Engineer: What is the target, and where does the binder sit?

Analyst: The target is a probable conserved lipoprotein, DsbF, from Kibdelosporangium; the sequence may be one domain of it.

Target sequence: MRLSATPESVRVPAKLNFTLKTLDGAEFNGASLAGKASVLWFWAPWCGECRRDADIVARTSKAYADKVAFVGIAGWDKPEAMRKFVAEYKLDGFPHVADVDDVLFRKARIKGVPTILFFRSDGTNTVHVGPITEEQLVAELDKLSQR

The site centres on W46, C47, G48 and E49, which resemble a thioredoxin-type active-site motif. Around them lie R51 and R52, the loop residues W76, D77, V100 and D102, the stretch from K111 to P114, and V129 and G130. Nothing here was measured in a laboratory: the structures and the binding outcomes are all computed.

Engineer: The reference to begin with is a 94-residue minibinder.

Starting sequence: GVYDMYERVGQLAGVDLERAREALRRIPVTEEYRLSHAAYEAFIDFAETRSEADRRRLLAVVRAIEDKADRMFALSNFYYAALALGIPDEALED

Here is the predicted structure of the unmutated complex.
Amino acid sequence: MRLSATPESVRVPAKLNFTLKTLDGAEFNGASLAGKASVLWFWAPWCGECRRDADIVARTSKAYADKVAFVGIAGWDKPEAMRKFVAEYKLDGFPHVADVDDVLFRKARIKGVPTILFFRSDGTNTVHVGPITEEQLVAELDKLSQR
Amino acid sequence: GVYDMYERVGQLAGVDLERAREALRRIPVTEEYRLSHAAYEAFIDFAETRSEADRRRLLAVVRAIEDKADRMFALSNFYYAALALGIPDEALED
């Protein structure tokens, strides 16, 4: 009688179990983030605090590109306004999902923007509600990069 | 812009309702934003009284805002103000 190893199941976290279109019209499958350190940045085109955070989010996404996957989740407005925001604030360095039907905003229980979900490689997450300083964001990204 | 002025009112509402009301009075009421303006008035009233009647009036005005972006902008600002004031999340649920 030989012991056989039971295969471990890799589960997609519920909040990453989605398939939606990016602002460019490409399909984005949130399950592709499972097992990775990632950031979901929830924003809306009318959001002044999102506008003020945009530069640090863009710069840190580039600085941590090798270690942390960034995805923007745009909602609570029309796609035309979402695309304008990305172009104006030069956020095209990472994909942005257009959550036009509020599916992911509701699943993640987003009640205000900006809100950031920080996913660890084990599928657990922490949340930052409201605007974030560069120091705070770098500290969170450093934690994700060491796991 | 108009959104920046209302964002400021929401920020003040989480700190000092009298200052929030003063700031709101300084925003010219346009036809386009008449219901948004009324929603901020209703939120400040609710934040002062915490009454169910004022909560219902607030939600009714917010629901009457037809533009989704304008409506969600108001609700997001009210959420942050309510959080600062210790008002439960459930009070503003649709």

Analyst: Two of its helices do most of the work. On helix 1, Y3 packs on the target's W46, D4 and E7 form salt bridges with R51 and R52, and Q11 hydrogen-bonds to E49. On helix 5, K68 and M72 meet W76, F73 and S76 meet W46, and Y79 and Y80 cover K111 to P114, V129 and G130. Near the end of the chain, E93 pairs with K111.

Engineer: Step one pairs S to A at position 76 with Y to H at position 79. S76 packs on the target's W46 and hydrogen-bonds to the backbone of V113; Y79 packs on K111, G112 and V129. Characterise the effect on binding.

Analyst: Binding is predicted to suffer, so the reference stays. A76 only grazes W46 and K111, and H79 keeps K111 alone. Alanine cannot replace the serine's hydrogen bond, which may contribute, but the two mutations are not separated.

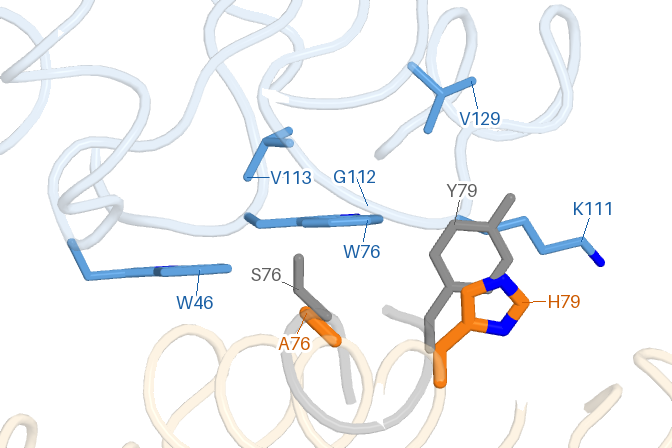
S to A at position 76 and Y to H at position 79, near target residues W46, W76, K111, G112, V113 and V129; old side chains are gray, new ones orange and the target's blue. In every panel, a dashed line is a polar contact in that particular model; the discussion ignores those that don't recur across predictions.

Engineer: Next come M to R at position 5 and F to R at position 73. M5 has no steady target contact, while F73 packs on W46. Would you expect the pair to help?

Analyst: Yes, it should help, and by a large margin; both mutations enter the reference. R73 still packs on W46, R5 touches nothing steadily, and the binder's E7 gains contact with G48 and the backbone of E49. A polar side chain may suit position 73 better than a greasy ring, though the pair hides which mutation matters.

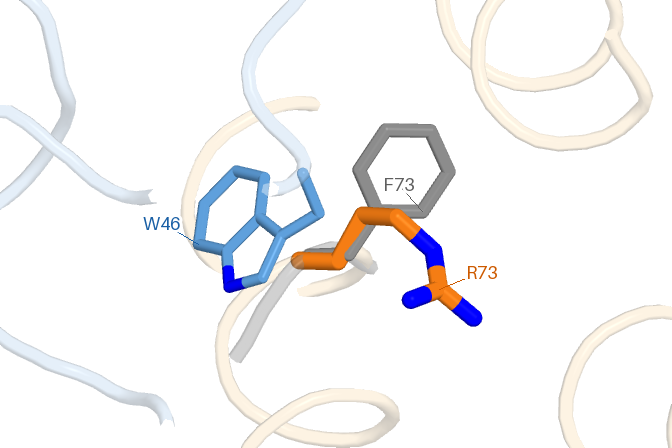
F to R at position 73, beside target W46.

Engineer: Now D to F at position 4, with Y to M at position 79. D4 holds a salt bridge with the target's R51; Y79 packs on K111 and V129. Is this variant predicted to show weaker binding than the reference?

Analyst: Yes, the predicted binding is much weaker, and the reference stands. F4 hardly meets R51, and M79 keeps only K111. Phenylalanine has no charge to offer an arginine, a likely part of the loss.

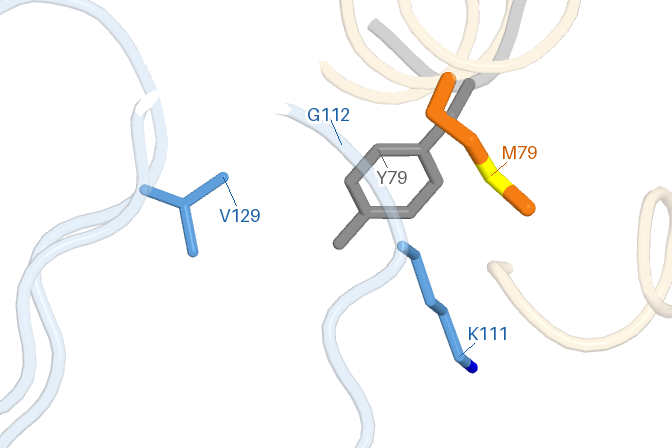
Y to M at position 79, near target K111, G112 and V129.

Engineer: This step adds bulk to helix 5: A to I at position 69 and L to F at position 83. A69 packs on the target's D77, and L83 has only slight contact with V129. Characterise the effect.

Analyst: Binding is predicted to suffer badly, so neither is kept. Both newcomers gain contact, I69 with W46 and F83 with V129. Yet the binder's Y80 loses its packing on G112 and its hydrogen bonds to the backbone of G112 and V113. The added bulk may disturb that neighbour.

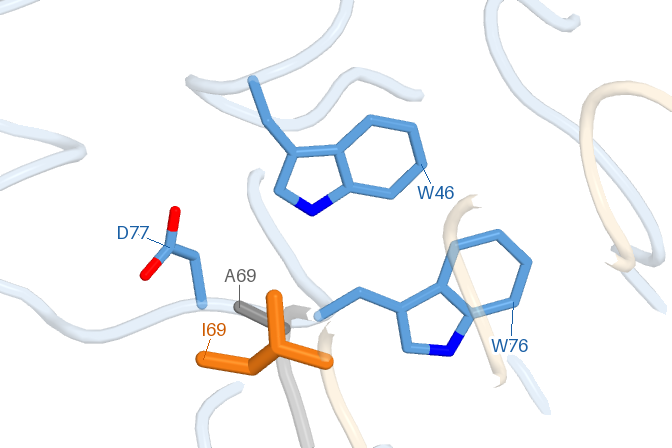
A to I at position 69, near target W46, W76 and D77.

Engineer: Consider E to Q at position 7 with Y to H at position 79. E7 bridges to the target's R52, packs on G48 and hydrogen-bonds to the backbone of G48 and E49, though it sits near the like-charged E49. Y79 packs on K111 and V129. Should this help?

Analyst: No, it should hinder engagement severely; the reference is unchanged. Q7 keeps only the hydrogen bond to the backbone of G48, and H79 only K111. Neutral glutamine escapes the repulsion from E49 but gives up the salt bridge, probably a poor trade.

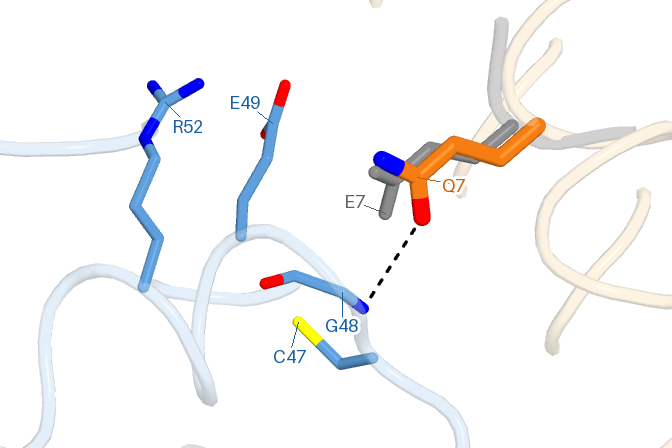
E to Q at position 7, near target C47, G48, E49 and R52.

Engineer: A single mutation: Y to F at position 80. Y80 packs on G112, V113, V129 and G130, and hydrogen-bonds to the backbone of G112, V113, P114 and G130. Is the predicted binding weaker than the reference's?

Analyst: No; better binding is anticipated, and F80 joins the reference. It keeps all the packing and loses every one of those hydrogen bonds. Perhaps the hydroxyl costs more to strip of water than its bonds repay.

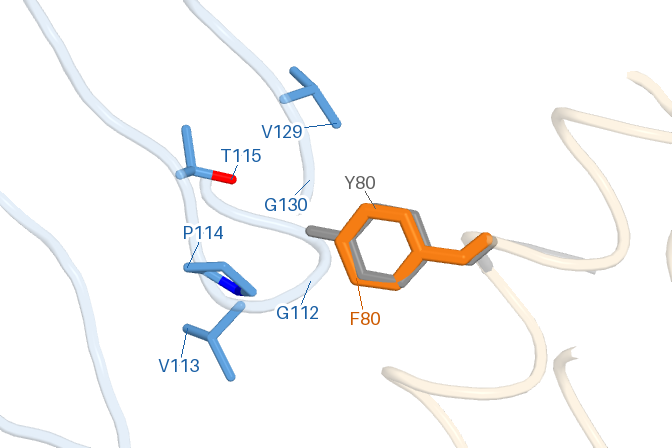
Y to F at position 80, near target G112, V113, P114, T115, V129 and G130.

Engineer: Position 79 alone now, Y to D. Y79 packs on the target's K111, G112 and V129. Characterise the effect.

Analyst: Binding is predicted to suffer greatly, and Y79 remains. D79 touches K111 but neither G112 nor V129. Its charge is opposite to the lysine's, yet that seems not to make up for the lost aromatic surface.

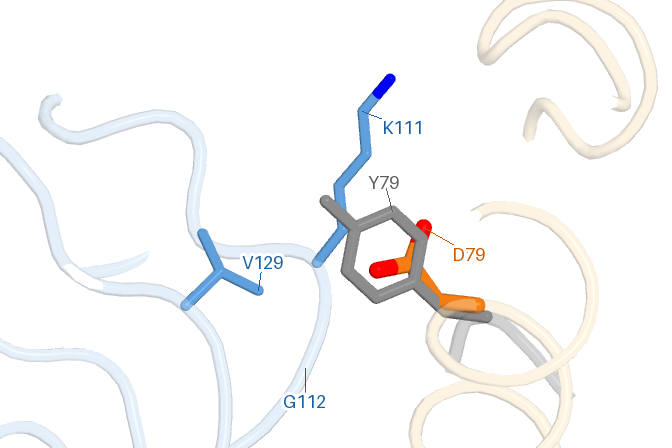
Y to D at position 79, near target K111, G112 and V129.

Engineer: And F to R at position 80? F80 packs on G112, V113, V129 and G130. Would you expect help?

Analyst: No, engagement seems about unaffected, so F80 stays in the reference. R80 packs only on G130 but forms a salt bridge with the target's E49. The new charge pair may roughly offset the lost packing.

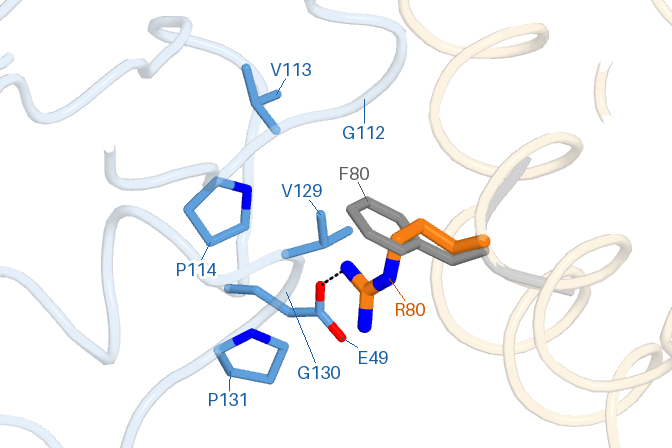
F to R at position 80, near target E49, G112, V113, P114, V129, G130 and P131.

Engineer: Take D to L at position 4 with R to W at position 73. D4 bridges to the target's R51, and R73 packs on W46. Is this variant expected to bind the target less well than the reference?

Analyst: Yes, the prediction is for weaker binding, and both are dropped. L4 brushes G48, R51 and R52, while W73 still packs on W46. Losing the acid opposite R51 is one plausible cause; the tryptophan's share is unknown.

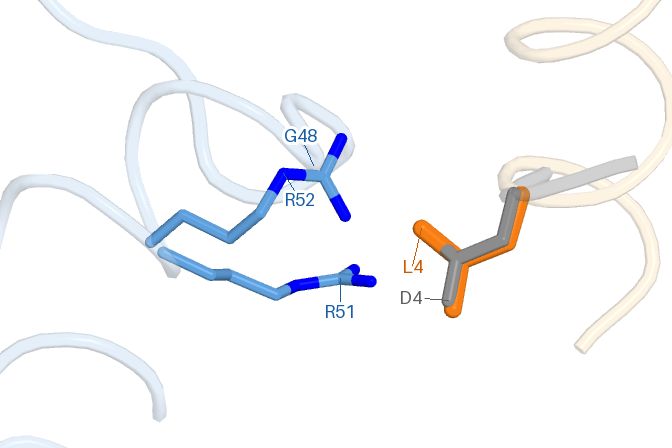
D to L at position 4, near target G48, R51 and R52.

Engineer: A to W at position 69, on its own. A69 packs on the target's D77. Characterise the effect.

Analyst: Binding is predicted to suffer; A69 stays. W69 packs on both W76 and D77, but the binder's K68 loses its packing on W76 and ends up near the like-charged R106. The large ring probably crowds K68 out.

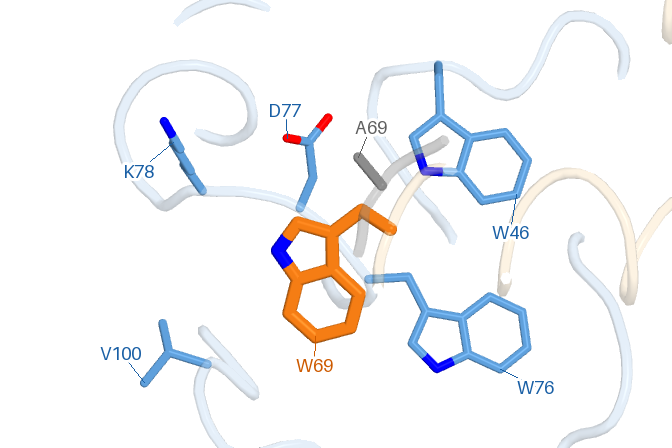
A to W at position 69, near target W46, W76, D77, K78 and V100.

Engineer: Next, R to S at position 73 and D to E at position 89. R73 packs on W46, and D89 has a salt bridge with the target's K111. Should the pair help?

Analyst: Yes, it should help, and both enter the reference. S73 still packs on W46, but E89 scarcely reaches K111 and the bridge is gone. The contacts don't explain the predicted gain, nor does the pair show which mutation earns it.

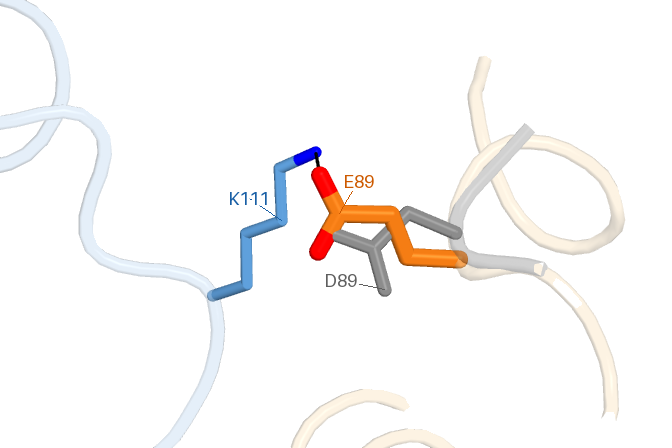
D to E at position 89, near target K111.

Engineer: M to R at position 72, where M72 packs on the target's W76. Does the prediction point to weaker binding?

Analyst: No, comparable binding is anticipated, and the reference keeps M72. R72 also packs on W76; its long chain can probably cover the ring much as methionine does.

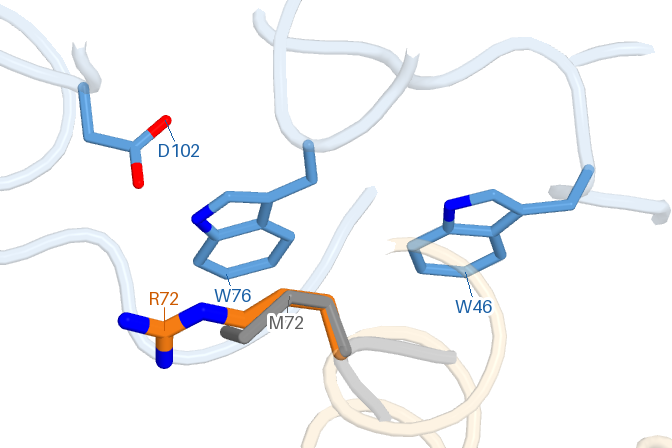
M to R at position 72, near target W46, W76 and D102.

Engineer: Two neighbours change together: Y to P at position 79 and F to V at position 80. Y79 covers K111, G112 and V129; F80 covers G112, V113, V129 and G130. Characterise the effect.

Analyst: Binding is predicted to suffer drastically, and the reference holds. The model cannot place this variant reliably, so there are no new contacts to read. Proline tends to break helices, and valine is much smaller than phenylalanine; either could contribute.

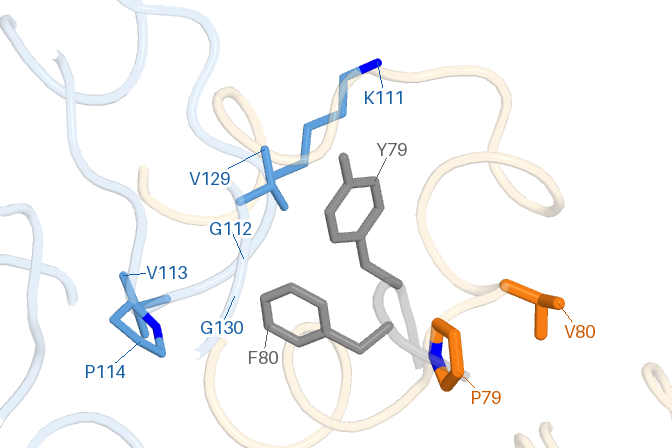
Y to P at position 79 and F to V at position 80, laid onto the earlier design's pose, near target K111, G112, V113, P114, V129 and G130.

Engineer: Y to V at position 3 with M to F at position 72. Y3 packs on the target's W46, and M72 on W76. Would you expect help?

Analyst: No, it should hinder engagement strongly; neither is adopted. V3 has little hold on W46, while F72 still packs on W76. The smaller, non-aromatic valine is the likelier weakness, though the pair leaves this open.

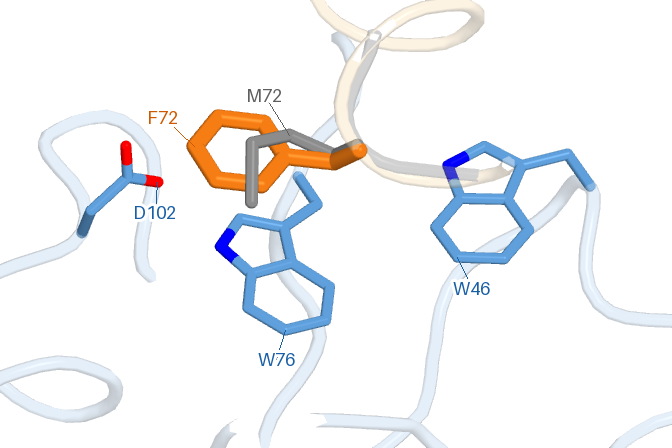
M to F at position 72, near target W46, W76 and D102.

Engineer: Y to I at position 3 and E to Y at position 7. Y3 packs on W46; E7 bridges to R52, packs on G48 and hydrogen-bonds to the backbone of G48 and E49. Would you expect this pair to engage the target less well than the reference?

Analyst: Yes, the predicted binding is weaker, so the reference stands. I3 makes only light contact with W46, G48 and R51. Y7 packs on G48, E49 and R52 and hydrogen-bonds to the last two, but the salt bridge with R52 goes, as does the one between the binder's D4 and R51. Lost charge pairing may outweigh the new contacts.

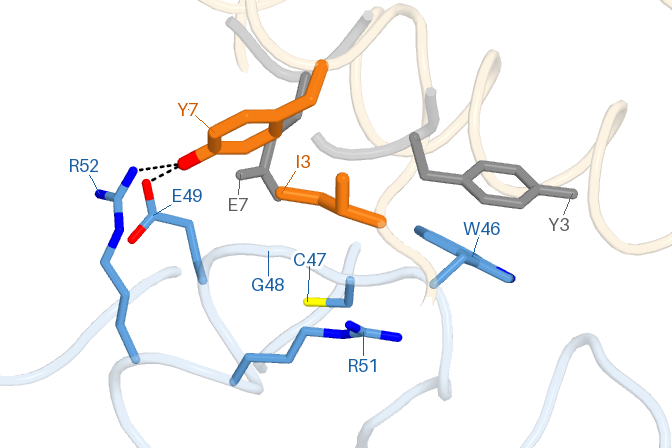
Y to I at position 3 and E to Y at position 7, near target W46, C47, G48, E49, R51 and R52.

Engineer: E to Y at position 7 again, now with L to W at position 83. E7 has the contacts just described, and L83 barely reaches V129. Characterise the effect.

Analyst: Binding is predicted to suffer greatly, and both are rejected. Y7 packs on and hydrogen-bonds to E49 but loses R52. W83 packs on V129, while the binder's Y79 loses G112. The missing acid opposite R52 is again a plausible factor.

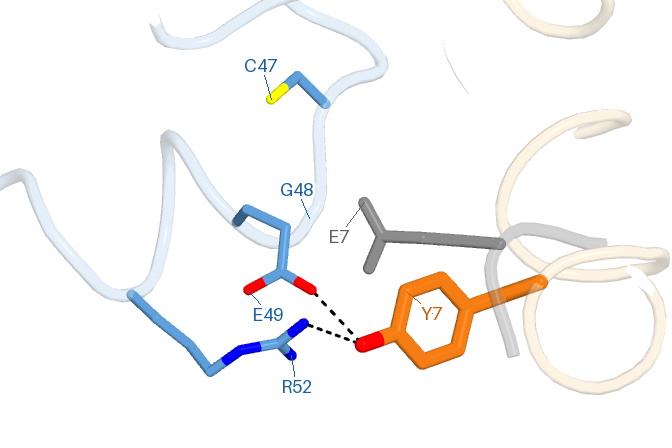
E to Y at position 7, near target C47, G48, E49 and R52.

Engineer: Y to K at position 79 and E to Y at position 89. Y79 packs on K111, G112 and V129, while E89 just touches K111. Should they help?

Analyst: No, they should hinder engagement; the reference is kept. K79 and Y89 both pack on K111, but G112 and V129 are lost. Lysine also sets a positive charge beside another, which probably hurts.

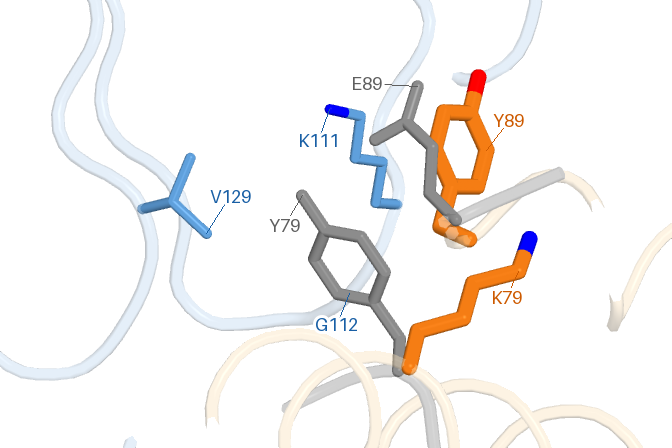
Y to K at position 79 and E to Y at position 89, near target K111, G112 and V129.

Engineer: Which design is the overall best?

Analyst: The reference as it stands, with R5, S73, F80 and E89. It is predicted to bind far better than the starting design.

Final sequence: GVYDRYERVGQLAGVDLERAREALRRIPVTEEYRLSHAAYEAFIDFAETRSEADRRRLLAVVRAIEDKADRMSALSNFYFAALALGIPEEALED

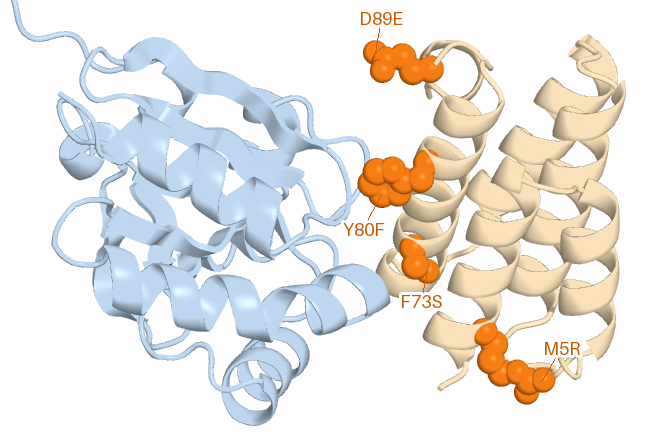
The whole final complex, target pale blue and binder pale orange, with the side chains that differ from the start as orange spheres.

Engineer: So what does this target want from a binder?

Analyst: The predictions favor tyrosine at position 79 above all: H, M, D, P and K all fare worse, and D does so alone. Position 80 favors broad packing without a hydroxyl; F beats Y in a clean comparison, and R is about level with F.

On helix 1, they favor tyrosine at 3 for W46, and acids at 4 and 7 for R51 and R52. Every replacement there loses, though always in a pair.

Position 69 should stay small: W fails alone, and I fails in company. Position 72 tolerates M or R. Position 73 seems to prefer R or S to a large aromatic, and serine looks useful at 76, but these rest on paired mutations. Q11, K68 and E93 were never varied; their contacts with E49, D102 and K111 are reasons to keep them.

Avoid trading a charge partner for a greasy side chain, placing positive charge at 79, or adding bulk at 69 or 83 just to gain contact. More contact does not reliably mean better predicted binding.